Biochemist: Here are the two sequences.

Target, an NAD(P)H-hydrate epimerase from Butyricicoccus, or possibly one domain of it: MTVTAAEMKEIERKAAEGGLSYEQMMENAGRAVADFVQEKQPVLRTAAIFVGKGNNGGDGLVAARYLRERGVRAAVILVEGEPKSEQARANFAKLDEKTPIWPIEELQMDQINWIFDADAAIDAVYGTGFHGELSDVARAATTMLCRSFGMVFAIDLPSGVNADTGELAVGAAMADHTIALHAEKPAHSLAKANCGLTHVADIGIK

Starting minibinder, 79 residues: MSLRLQLLHLRFDIYMVNKGVQAVEAGKIPVEAIEDDFEELFERYKELAKKIPPSNINMKQATEGVFDLRERVEAEKKK

Where do they meet?

Structural biologist: Binder helix 1 lies across the target's I104–D117 and D136–F149 stretches, with a little help from helix 3. Residues numbered above 100 are the target's; the rest are the binder's. The site mixes nonpolar I112, F116, M144 and F149 with charged E105, D117 and R147. All structures and binding changes here are computed, and no measurement confirms them.

Biochemist: What does K19→R do, in helix 1?

Structural biologist: It is predicted to strengthen binding and becomes the parent sequence, the baseline for further edits. Like lysine, arginine forms a salt bridge with D117 and rests against F149. Its broad, flat charged group may suit that pairing better.

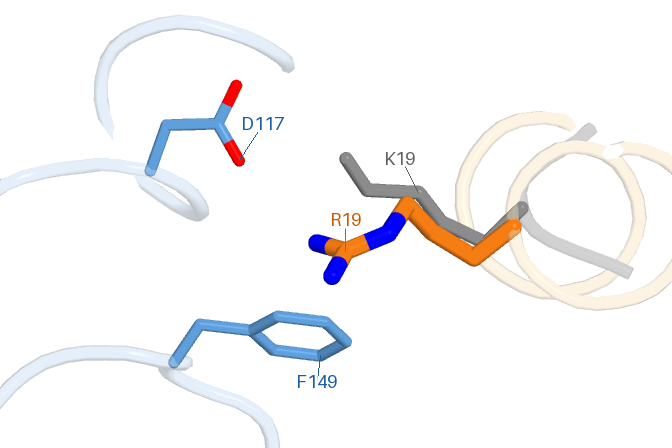
K19→R beside D117 and F149, with the old side chain gray, the new one orange and target residues blue. Each close-up shows one of several predicted models, with close polar atoms joined by dashes; the text follows the consensus of the predictions, so the two can differ.

Biochemist: And R19→W?

Structural biologist: A large predicted loss, so R19 stays. Tryptophan is bulky and cannot pair charges with D117, but no reliable binding arrangement emerges to show which matters.

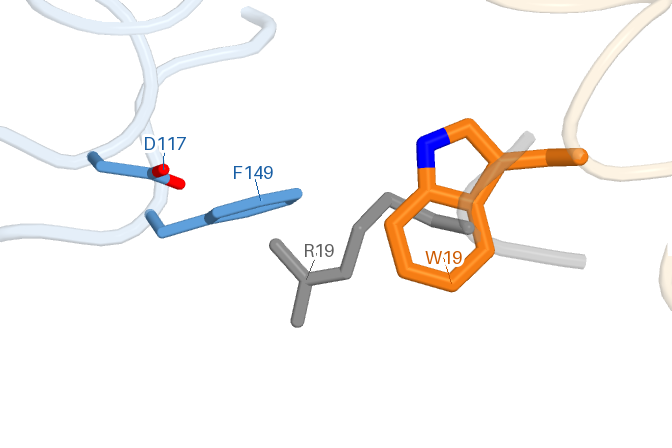
R19→W near target D117 and F149.

Biochemist: What about R19→E?

Structural biologist: Predicted affinity is much lower. Glutamate still touches F149, but the salt bridge disappears and a negative charge sits near D117. This position seems to need a positive charge.

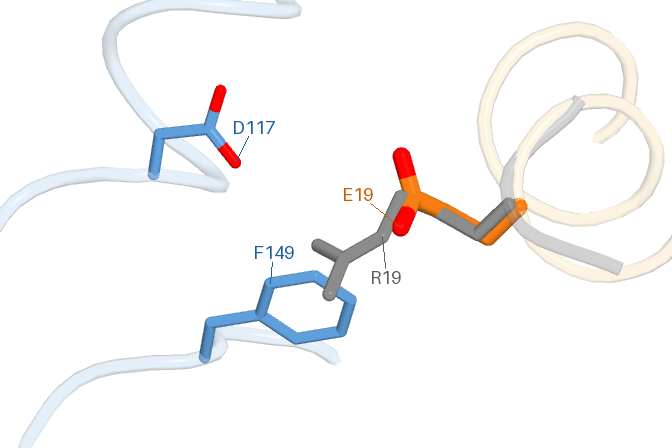
R19→E with target D117 and F149.

Biochemist: Earlier in that helix, H9→L?

Structural biologist: It is predicted to be very harmful, and H9 remains. Leucine meets A140 and T143 as histidine does, but neighboring F12 loses touch with both, and I14 with M109. A flat, polar ring may seat the helix better than a branched hydrocarbon.

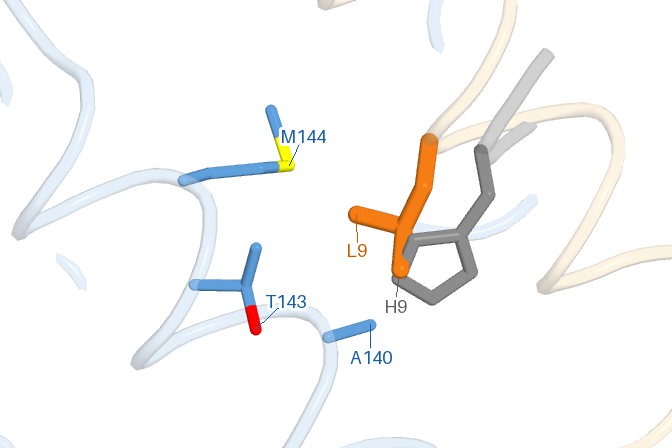
H9→L beside target A140, T143 and M144.

Biochemist: How does H9→Y + R11→M + M16→F fare?

Structural biologist: A predicted gain, and all three enter the parent sequence. Y9 keeps histidine's packing and adds hydrogen bonds to T143 and the A140 backbone. M11 gives up arginine's hydrogen bond to the L107 backbone and lies against Q108, M109 and I112, while N58 in helix 3 now bonds to that backbone. F16 adds F116 to methionine's partners, R147 and F149. More nonpolar packing plausibly helps, but no single edit can take the credit.

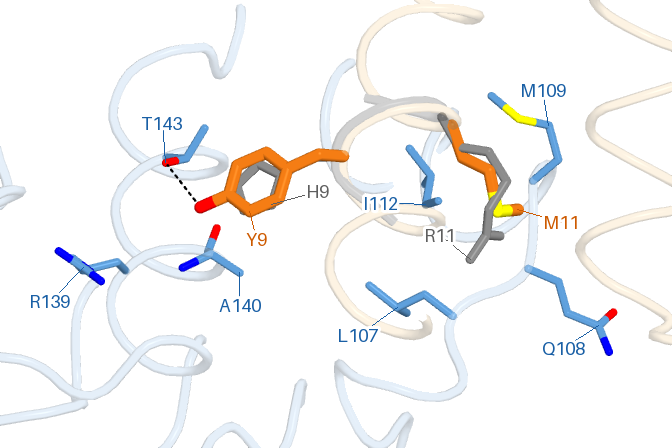
R11→M and H9→Y, with target L107, M109, I112, A140 and T143.

Biochemist: Next, Y9→E + Y15→F + F16→D?

Structural biologist: The set is predicted to weaken binding sharply and is dropped. E9 has no lasting contact. F15 keeps N113 and F116 but loses F149 and tyrosine's hydrogen bond to D117. D16 gains a salt bridge with R147 while leaving F116 and F149, apparently too little compensation for the combined losses.

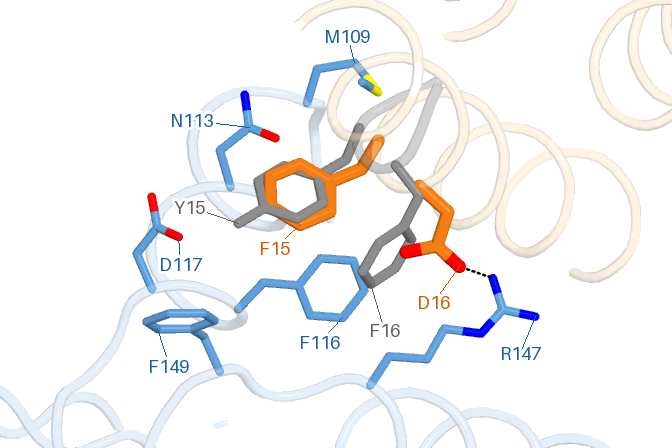
Y15→F and F16→D near target F116, D117, R147 and F149.

Biochemist: And Y9→L alone?

Structural biologist: A large predicted loss, so tyrosine stays. Leucine reaches only A140 and cannot make tyrosine's hydrogen bonds. It trails both histidine and tyrosine here, suggesting a preference for a ring with a polar group.

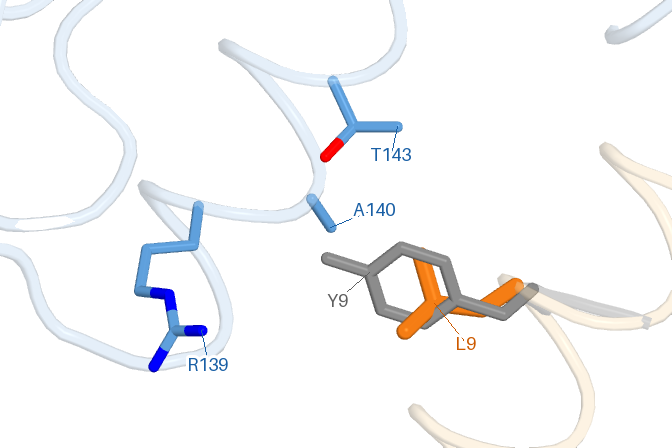
Y9→L beside target R139, A140 and T143.

Biochemist: What of L5→Y + M11→F + N58→K + Q61→R, spanning helices 1 and 3?

Structural biologist: Predicted affinity is far lower, and none is kept. Y5 retains leucine's contacts with E105, D136 and V137 and hydrogen-bonds to E105. F11 loses Q108, K58 switches its backbone bond from L107 to E105, and R61 only grazes M109, whose backbone glutamine bonds to. L8 also leaves I104. The larger side chains may disturb the fit along this loop.

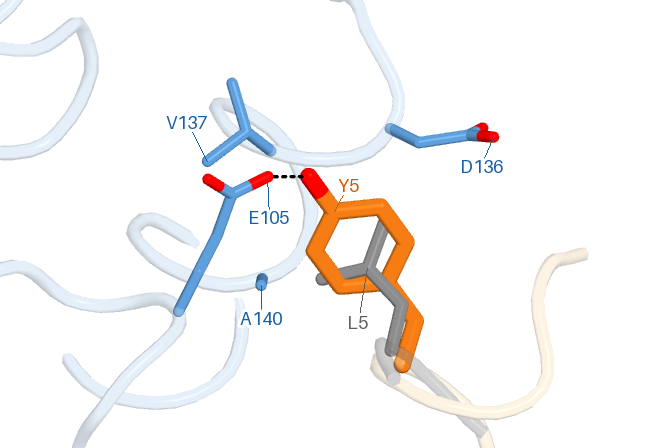
L5→Y with target E105, D136, V137 and A140.

Biochemist: Then Y9→M + F12→Y + D13→E + R19→N?

Structural biologist: These are predicted to be strongly harmful, leaving the parent sequence unchanged. The binder shifts on the target. M9 still packs but lacks tyrosine's hydrogen bonds, and N19 loses the D117 salt bridge. E13 preserves aspartate's pairing with R147. Y12 stays against I112, F116 and M144, trades T143 for R147 and bonds to the M144 backbone. The lost polar contacts could explain the result, as could the shift.

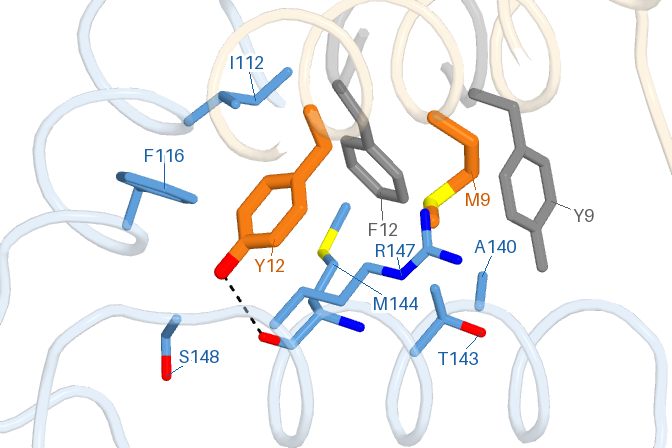
F12→Y and Y9→M among target I112, F116, A140, T143, M144 and R147.

Biochemist: How about R4→H + L5→Y + L8→M + F12→H?

Structural biologist: A severe predicted loss, also discarded. In the parent sequence, R4 and L5 touch E105, L8 meets I104 and L107, and F12 covers the nonpolar center. The variant cannot be placed reliably. Polar histidine in that center is one suspect among four.

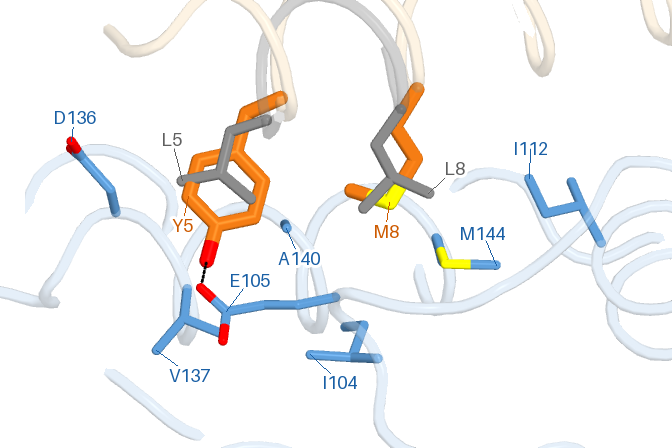
L5→Y and L8→M near target I104, E105, I112, D136 and V137.

Biochemist: And M1→R + Y9→Q + M11→R + F12→W?

Structural biologist: Predicted affinity is again much lower, so the parent sequence stands. M1, at the chain's tip, only brushes D136, but the other edits replace well-packed residues. Tryptophan might crowd the F12 site, though without a dependable model of the complex that is conjecture.

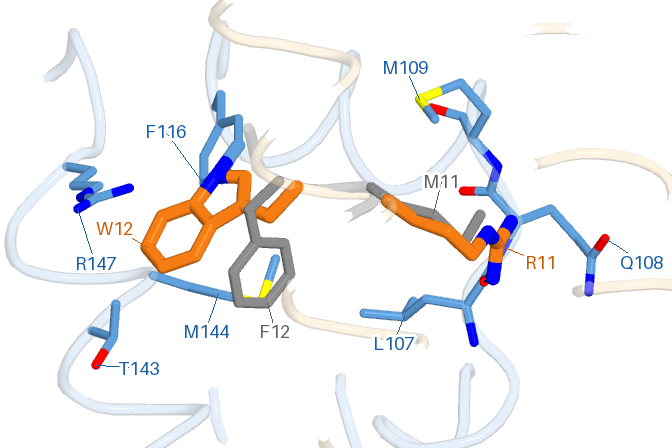
F12→W and M11→R near target L107, M109, F116, T143 and M144.

Biochemist: What does L8→A do?

Structural biologist: It is predicted to weaken binding greatly, and leucine is retained. No convincing complex forms. Alanine is probably too short to reach I104 and L107 as leucine does, which points to L8 as a nonpolar anchor.

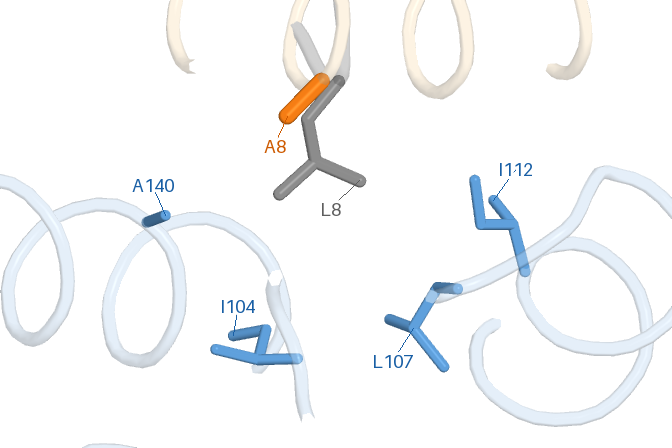
L8→A laid onto the parent sequence's pose, with target I104, L107, I112 and A140.

Biochemist: What about L10→V + I34→V + N56→D + E76→L?

Structural biologist: They are predicted to be helpful and join the parent sequence. They sit in helix 1, helix 2, a loop and helix 3, respectively, and none steadily touches the target before or after. Elsewhere, L8 gains packing against I112, and Q61 against M109. The helices may settle differently, but the contacts do not identify a cause.

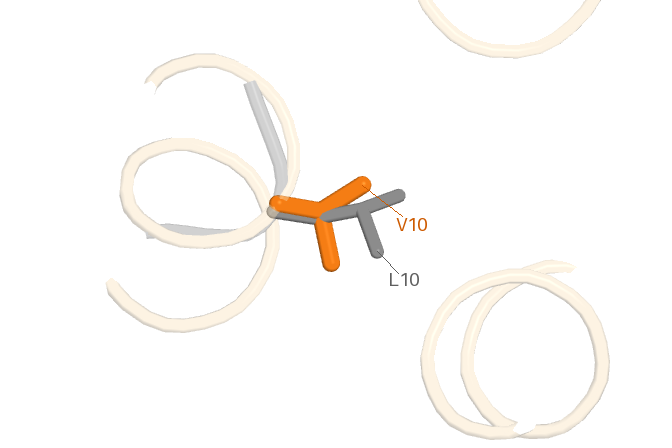
L10→V, with no target residue near enough to draw.

Biochemist: And R4→K + M11→R + R70→K + L76→E?

Structural biologist: A predicted loss, so they are set aside. K4 touches E105 as arginine does, and positions 70 and 76 in helix 3 stay off the interface. R11 regains the L107 backbone bond while N58 moves to Q108, and L8 loses I104 and L107. That lost packing may outweigh the new hydrogen bonds.

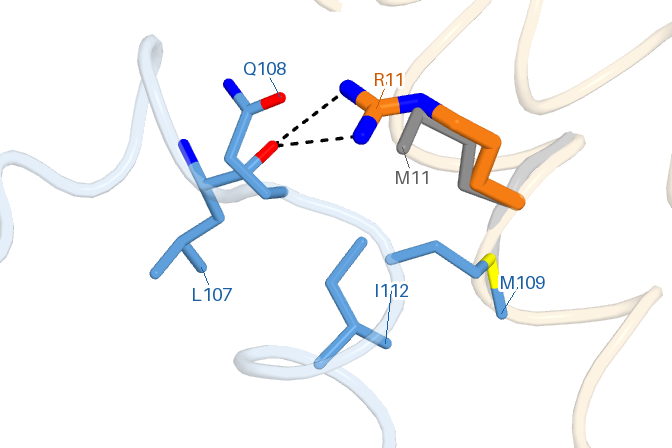
M11→R beside target L107, Q108, M109 and I112.

Biochemist: How does L5→F + Y15→F + I57→V + N58→G turn out?

Structural biologist: Predicted affinity is lower, and the parent sequence holds. F5 adds A140 to leucine's contacts, and F15 keeps tyrosine's packing without its D117 hydrogen bond. In helix 3, V57 loses a faint touch on Q108, and G58 loses the L107 bond. L8 also parts from I104, L107 and I112. Any of these losses could contribute.

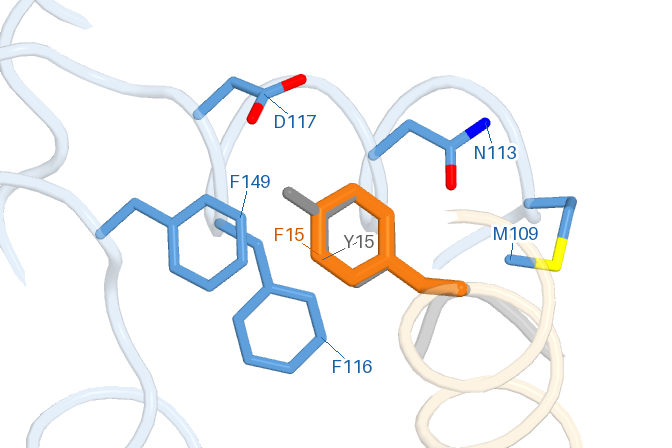
Y15→F with target M109, N113, F116, D117 and F149.

Biochemist: Which design is best overall?

Structural biologist: The one carrying H9→Y + L10→V + R11→M + M16→F + K19→R + I34→V + N56→D + E76→L. Its interface is confidently modelled, and its predicted affinity is far higher than at the start.

Its sequence: MSLRLQLLYVMFDIYFVNRGVQAVEAGKIPVEAVEDDFEELFERYKELAKKIPPSDINMKQATEGVFDLRERVEALKKK

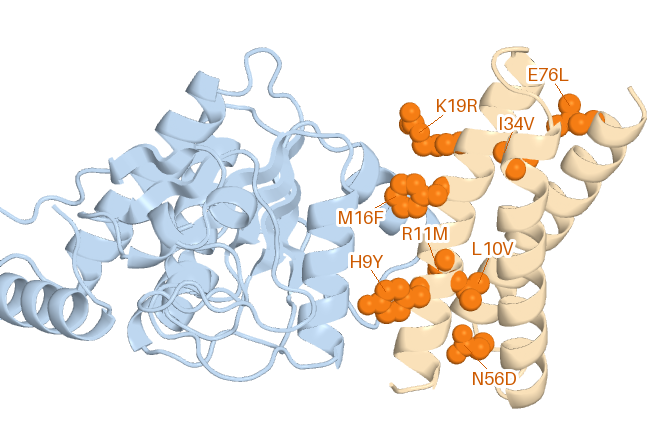
The final complex, target pale blue and binder pale orange, with side chains that differ from the start as orange spheres.

Biochemist: So what does this target want?

Structural biologist: The predictions favor a helix with a nonpolar face and well-placed polar partners. Single edits support a substantial nonpolar side chain at 8, against I104 and L107; a polar ring at 9, by A140 and T143; and a positive charge at 19, preferably arginine, for D117.

Contacts and grouped edits suggest the rest: M11 against M109 and I112, F12 and F16 around F116, D13 paired with R147, Y15 bonding to D117, and N58 and Q61 holding the backbone at L107 and M109.

The predictions argue against alanine at 8, leucine at 9, and tryptophan or glutamate at 19, and more tentatively against trading nonpolar packing for an extra salt bridge or hydrogen bond.